Interviewer: What chemical problem does this site pose?

Designer: The target, a cytosolic protein from Roseomonas, presents a strand with backbone groups available for hydrogen bonding, beside aromatic and acidic side chains. A nanobody has to cover the greasy surface while satisfying the polar groups. The structures and outcomes we discuss are computed predictions, and none comes from an assay.

Interviewer: The target sequence is: MSAVRCFLDLSTAHLSDEDRALLDACAGHDTGEVLCARTPYGWFVFASEERPEISDTLWGLFQAARGQGCEYLLFDRDAPMLEDFATFEWNA

The starting nanobody is: QVQLVESGGGMVQPGGSLRLSCAASGFTTKFYFSSWVRRAPGKGPEWVSTIDDEDGITYYADSVKGRFTISRDNAKNTLYLQMNSLKPEDTALYYCARLVRHPGTDLGSIHWGQGTQVTVSS

This is the structural model for those sequences.
């Protein structure tokens, strides 16, 4: 039995305002659609195999993580952007 | 073999203090982020505090800011959480999570301990 899991490390630029609001609402709450935790520079998110009620963009990122054998995503403002995935502006 | 072991939990009255420890053994690479995460009865996981292992910057959830202090002792490879002014709502199973990046990739590994119980009750 392993207590080690893999995460995909990527920029918070891949999260829309709606995605960020969803993750904030889910962090630390037992009724949230997504298991996640707030970090100083973003969110640490469990990439579930079954699609929760999330955007197509966020689901695509869950599938990208799973496709690389990772069960988690670390969204971190200082992480690199993934070229094949949408990015969103933060200035609003 | 790598291992994280939490300790320092227990029962305490409101207003009390506890210091949690997370001892790391078998790791040959340094950690990137280290966090305490808690799960209260009937609730999902809640981020409590994080320390950036590269620059030492700390971060706290609003609910614990001013009461909890995260720290590390690199010589002992141990992460700490000093918890002061404890409240009944701090009752939870507290987990240590430590993250390692894999150089040359955009991947990393998260390592979890088994957790230590904190119970704050009159």
């Amino acid at each position: 039995m392993s207590a080690v899991r893999c995460f995909l490390d990527l920029s918070t630029a891949h999260l829309s305002d709606e995605d960020r609001a969803l993750l904030d609402a889910c962090a630390g709450h037992d009724t949230g659609e997504v298991l996640c935790a707030r970090t100083p520079y973003g969110w640490f998110v469990f990439a579930s195999e079954e699609r929760p009620e999330i955007s197509d963009t966020l689901w695509g990122l869950f599938q990208a993580a799973r496709g690389q054998g990772c069960e988690y995503l670390l969204f971190d403002r200082d992480a690199p952007m993934l070229e094949d995935f949408a990015t969103f502006e933060w200035n609003a | 073999q790598v291992q994280l072991v939490e300790s320092g939990g227990g029962m305490v009255q409101p207003g009390g203090s506890l210091r949690l420890s997370c001892a790391a053994s078998g790791f040959t690479t340094k950690f990137y982020f280290s966090s305490w995460v808690r799960r209260a009865p009937g609730k999902g996981p809640e981020w409590v505090s994080t320390i950036d292992d590269e620059d030492g910057i700390t971060y706290y959830a609003d609910s614990v800011k001013g009461r909890f202090t995260i720290s590390r002792d690199n010589a002992k490879n141990t992460l700490y959480l000093q918890m002061n002014s404890l409240k009944p709502e701090d009752t939870a199973l507290y987990y240590c999570a430590r993250l390692v990046r894999h150089p040359g990739t955009d991947l990393g590994s998260i390592h979890w301990g088994q957790g230590t119980q904190v119970t704050v009750s009159s």

Numbering runs sequentially along each chain, without an antibody scheme. What does G108P do in CDR3?

Designer: Its predicted effect is strongly negative. The binder's Gly108 makes a backbone hydrogen bond with target Phe7, and the mutant has no reliable bound structure. Proline lacks an amide hydrogen and restricts the backbone, though simply adding a side chain may be the trouble.

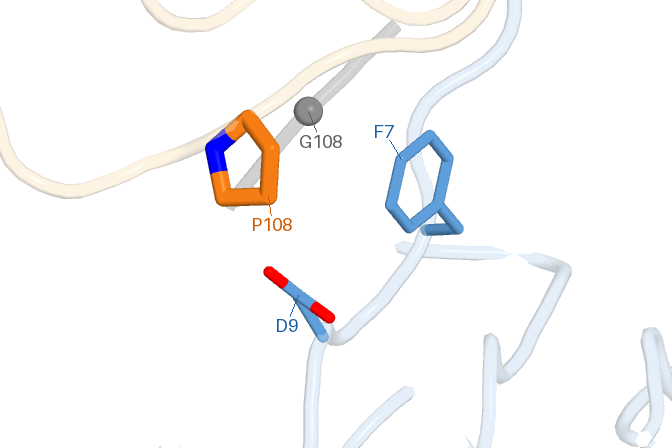
G108P is shown with the old residue in gray, the new one in orange, and target Phe7 and Asp9 in blue. These views use one predicted model apiece and draw its polar contacts as dashes; the discussion ignores those that don't recur across predictions.

Interviewer: And F33L/D106H, in CDR1 and CDR3?

Designer: The predicted effect is positive, so this becomes the parent sequence. His106 keeps the backbone pairing with target Asp9, adds a hydrogen bond to that residue's backbone, and trades contact with target Leu8 for Pro80 and Leu82. Binder Leu107 also leaves Leu8, while Gln114 reaches target Met1. Position 33 has no consistent contact either way, but neither mutation is isolated, so neither gets the credit.

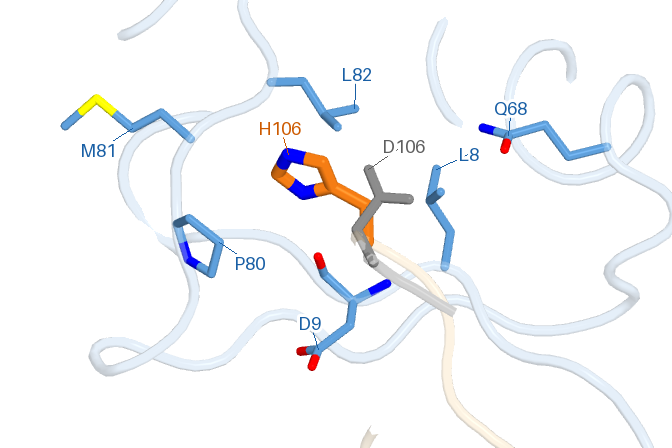
D106H is shown with target Asp9, Pro80 and Leu82.

Interviewer: What about H106L/I110V, both in CDR3?

Designer: This mutant is predicted to be neutral, and the parent sequence stays. Leu106 keeps the backbone pairing and target Pro80 but loses the extra hydrogen bond and Leu82. Val110 still lies against target Arg5 and Phe44, exchanging Phe7 for Tyr72. Binder Leu107 regains target Leu8, which may offset the losses.

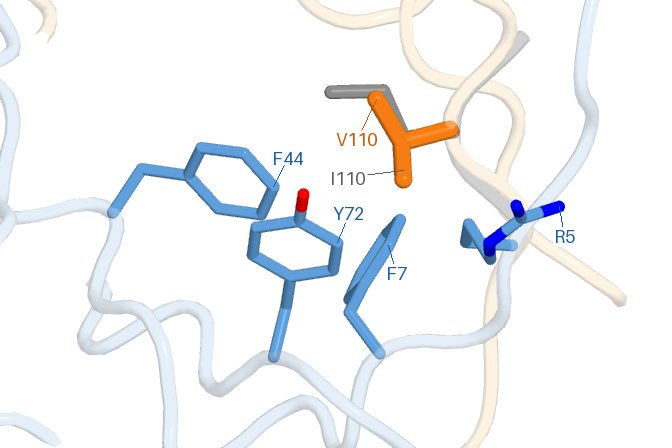
I110V is shown with target Arg5, Phe7, Phe44 and Tyr72.

Interviewer: How does L99G, earlier in that loop, fare?

Designer: It has a large negative predicted effect. Binder Leu99 rests against target Phe7, whereas glycine holds no lasting contact. New contacts appear elsewhere, but binder Glu46 also approaches the like-charged target Asp30. Uncovering the aromatic ring is probably costly.

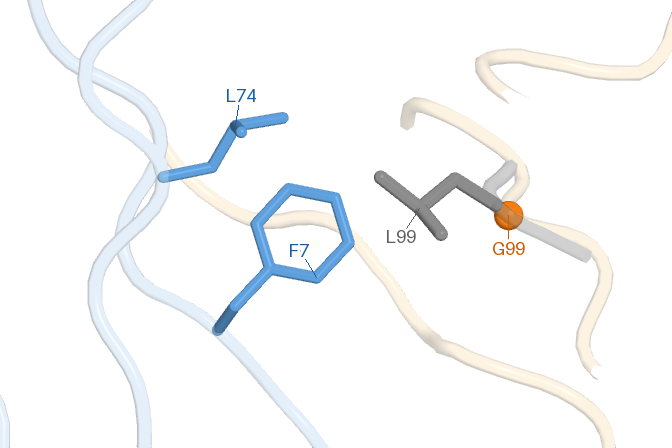
L99G is shown with target Phe7 and Leu74.

Interviewer: What happens with Y32L/R101K, in CDR1 and CDR3?

Designer: The effect is predicted to be negative. In the parent sequence, Tyr32 hydrogen-bonds to target Asp76, and Arg101 forms salt bridges with both Asp9 and Asp76. Leu32 only grazes target Phe7 and Leu74, and Lys101 bridges to Asp9 alone, perhaps because it lacks arginine's broad, forked tip. Asp76 thus loses both partners. Binder Gln114 also lets go of target Met1.

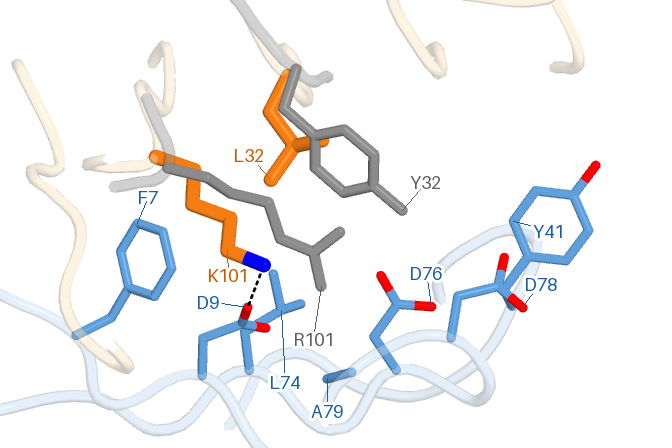
Y32L/R101K is shown with target Phe7, Asp9, Leu74 and Asp76.

Interviewer: And L99G/R101Q?

Designer: Strongly negative in the prediction, with no dependable complex to inspect. The mutant removes the leucine covering target Phe7 and the charge facing the two aspartates. L99G is very damaging alone, so glutamine's share is unclear.

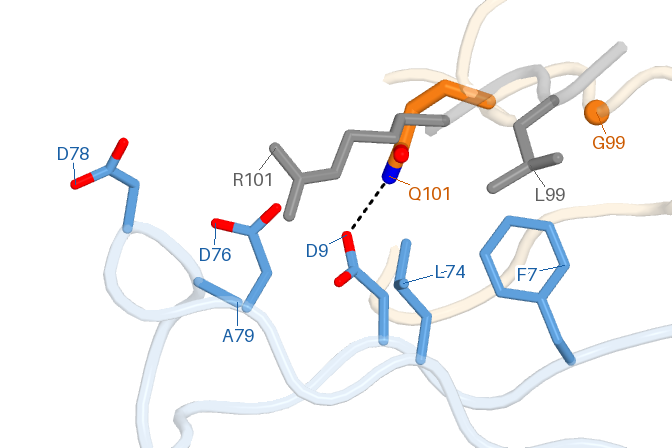
L99G/R101Q is shown with target Phe7, Asp9 and Asp76.

Interviewer: What does G108E do?

Designer: The predicted effect is heavily negative. Glutamate has the amide hydrogen that proline lacks, yet the nanobody finds no convincing placement. That suggests the pairing with target Phe7 needs glycine's small size or flexibility. Charge near target Asp9 could add to the cost.

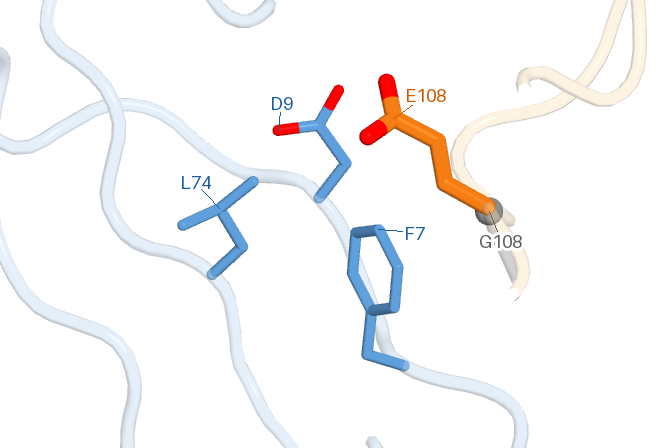
G108E is shown with target Phe7, Asp9 and Leu74.

Interviewer: And G108M?

Designer: Again the predicted effect is large and negative. Methionine is uncharged and flexible, but it too leaves the binding geometry unresolved, so charge cannot be the common explanation.

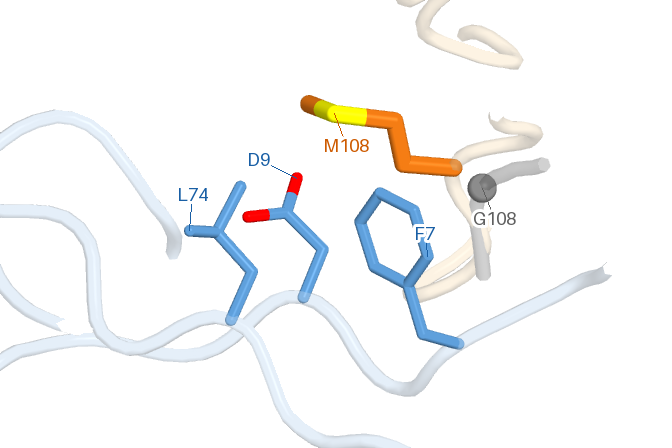
G108M is shown with target Phe7, Asp9 and Leu74.

Interviewer: What about S109A, next door?

Designer: Here the predicted effect is positive, and the mutation joins the parent sequence. Serine brushes target Val4, Arg5 and Phe7, and alanine adds only a light touch on Cys6. These contacts do not explain the gain.

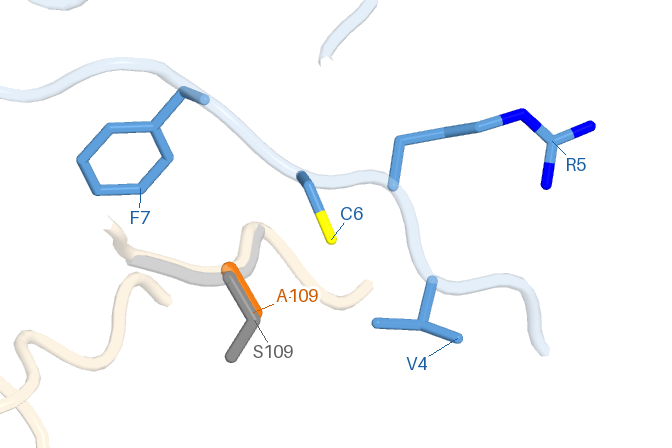
S109A is shown with target Val4, Arg5, Cys6 and Phe7.

Interviewer: How does H106I/G108I compare?

Designer: Its predicted effect is sharply negative. The parent sequence pairs these positions with target Asp9 and Phe7, while the mutant yields no trustworthy structure. This fits the other glycine replacements, although losing histidine may contribute.

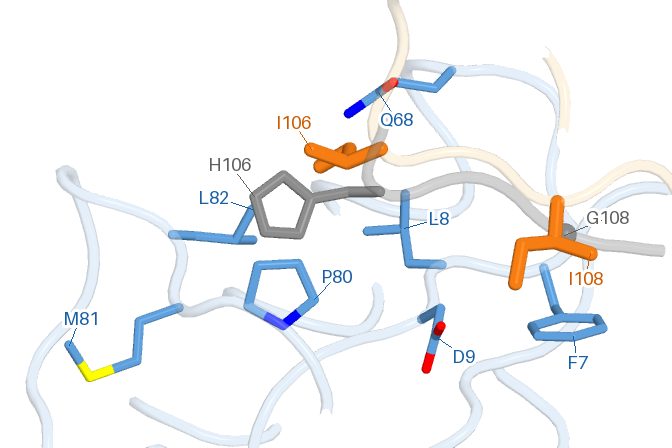
H106I/G108I is shown with target Phe7, Asp9, Pro80 and Leu82.

Interviewer: And R101S/A109M?

Designer: A strongly negative effect is predicted. Ser101 is short and neutral, and the salt bridges to target Asp9 and Asp76 both vanish. Met109 settles against target Val4. The lost bridges are a plausible cause, but the two mutations cannot be separated.

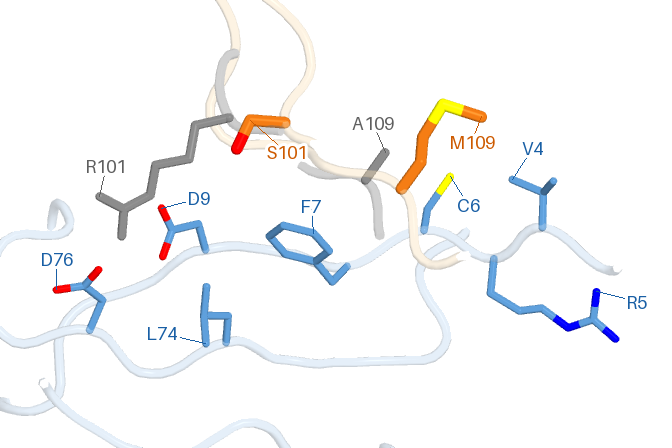
R101S/A109M is shown with target Val4, Asp9 and Asp76.

Interviewer: What does H106L do by itself?

Designer: The predicted effect is negative. Leucine retains the backbone pairing with target Asp9 and the contacts with Pro80 and Leu82, but loses histidine's additional hydrogen bond. That bond may matter, though the same mutation is neutral alongside I110V in the earlier parent sequence, so its value seems to depend on context.

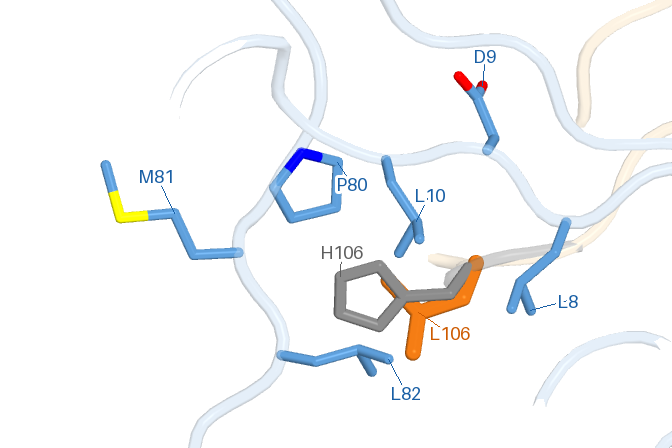
H106L is shown with target Asp9, Pro80 and Leu82.

Interviewer: And G108M, with Ala109 now beside it?

Designer: The predicted effect remains strongly negative. Where glycine pairs with target Phe7, methionine again gives no credible complex, so the changed neighbour offers no rescue.

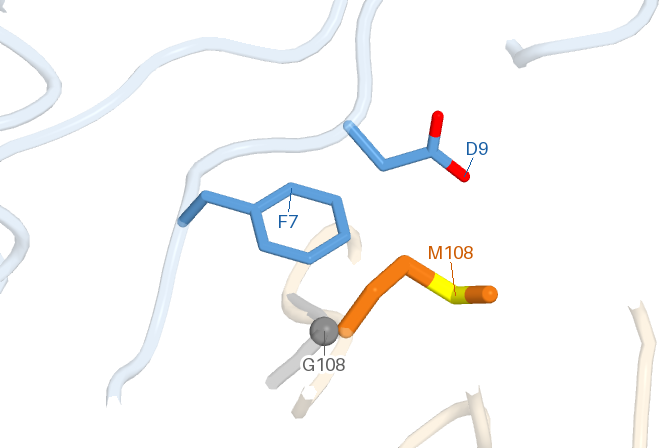
G108M is shown with target Phe7 and Asp9.

Interviewer: What about D52Y, in CDR2?

Designer: It comes out with a negative predicted effect. Binder Asp52 touches target Tyr41 and hydrogen-bonds to it. Tyrosine contacts both Pro40 and Tyr41 but loses that bond, while binder Tyr59 picks up target Thr39. The added packing apparently does not repay the lost polar contact.

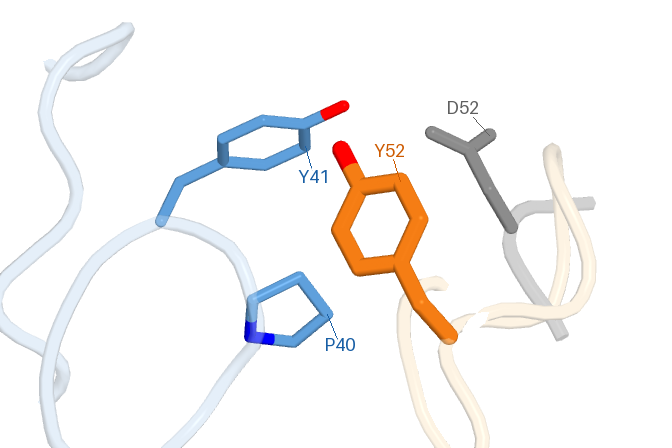
D52Y is shown with target Pro40 and Tyr41.

Interviewer: And T50W, also in CDR2?

Designer: The predicted effect is positive, making this the parent sequence. Threonine reaches only target Pro40. Tryptophan spreads across Ala37, Thr39, Pro40 and Phe44 and hydrogen-bonds to the backbone of Arg38. Binder Leu33 now meets target Pro40 too. The indole probably suits this patch because it combines a broad nonpolar face with a hydrogen bond donor.

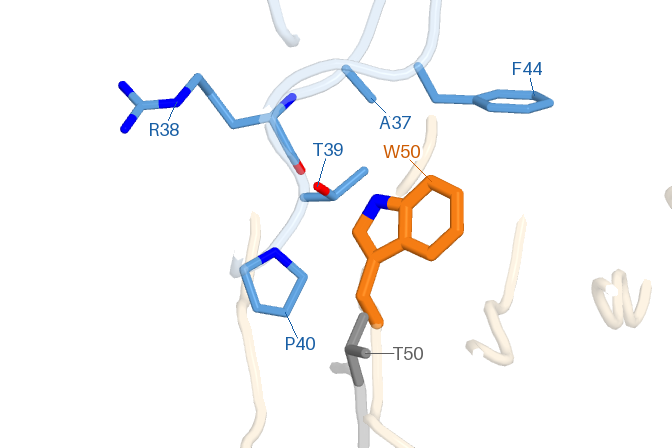
T50W is shown with target Ala37, Arg38, Thr39, Pro40 and Phe44.

Interviewer: What does I110V do alone?

Designer: Its predicted effect is about neutral, so isoleucine stays. Both residues pair with the backbone of target Arg5 and lie against Arg5, Phe44 and Tyr72. Both are beta-branched and suit a strand, and the extra carbon seems dispensable.

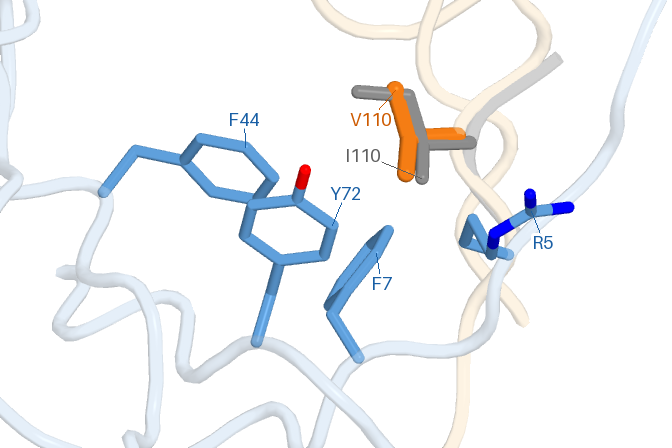
I110V is shown with target Arg5, Phe44 and Tyr72.

Interviewer: And Y32L/H106S?

Designer: The prediction is a large negative effect. Leu32 loses tyrosine's hydrogen bond to target Asp76 and merely skims Phe7 and Leu74. Ser106 keeps only the backbone pairing with target Asp9, giving up Pro80, Leu82 and the further bonds to the Asp9 and Met81 backbones. Contacts with target Tyr41 also shift from binder Leu33 and Asp52 toward Asp55. Either mutation could contribute.

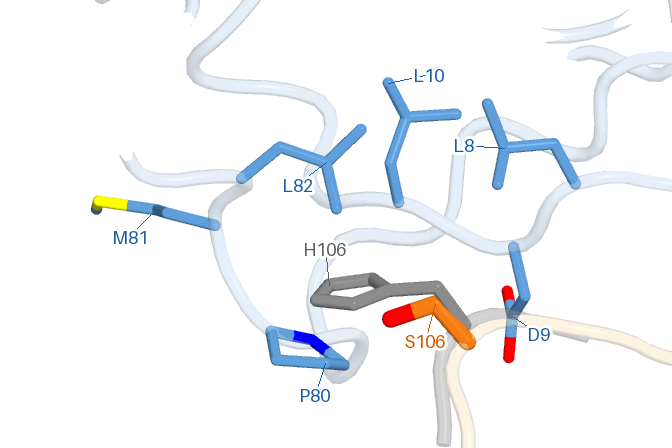
H106S is shown with target Asp9, Pro80, Met81 and Leu82.

Interviewer: Which variant ranks highest overall?

Designer: The one carrying F33L/T50W/D106H/S109A. Relative to the start, the predicted effect is strongly positive, and its interface is modelled with confidence.

Its sequence is: QVQLVESGGGMVQPGGSLRLSCAASGFTTKFYLSSWVRRAPGKGPEWVSWIDDEDGITYYADSVKGRFTISRDNAKNTLYLQMNSLKPEDTALYYCARLVRHPGTHLGAIHWGQGTQVTVSS

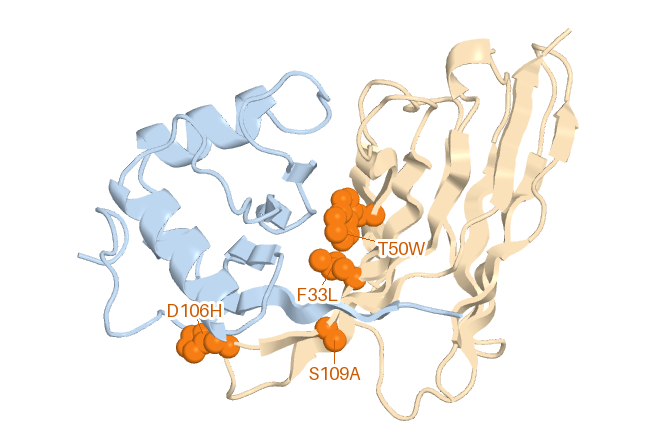
The whole complex is shown with the target in pale blue, the binder in pale orange, and the F33L/T50W/D106H/S109A side chains as orange spheres.

Interviewer: So what does this target want from a binder?

Designer: The predictions favor a strand laid along the target's own, with binder positions 106, 108, 110 and 112 pairing with target Asp9, Phe7, Arg5 and Ala3. Within it, they prefer glycine at 108, alanine over serine at 109, either isoleucine or valine at 110, and histidine at 106, which can both pack and hydrogen-bond.

Around that strand, they favor Leu99 covering target Phe7, Arg101 spanning target Asp9 and Asp76, and Tyr32 bonding to Asp76, though the evidence for those last two comes from paired mutations. In CDR2, they favor a broad tryptophan at 50 over target Pro40 and Phe44, and a small polar aspartate at 52 beside target Tyr41. They argue against adding a side chain at 108, stripping the one at 99, or exchanging hydrogen bonds and salt bridges for packing alone.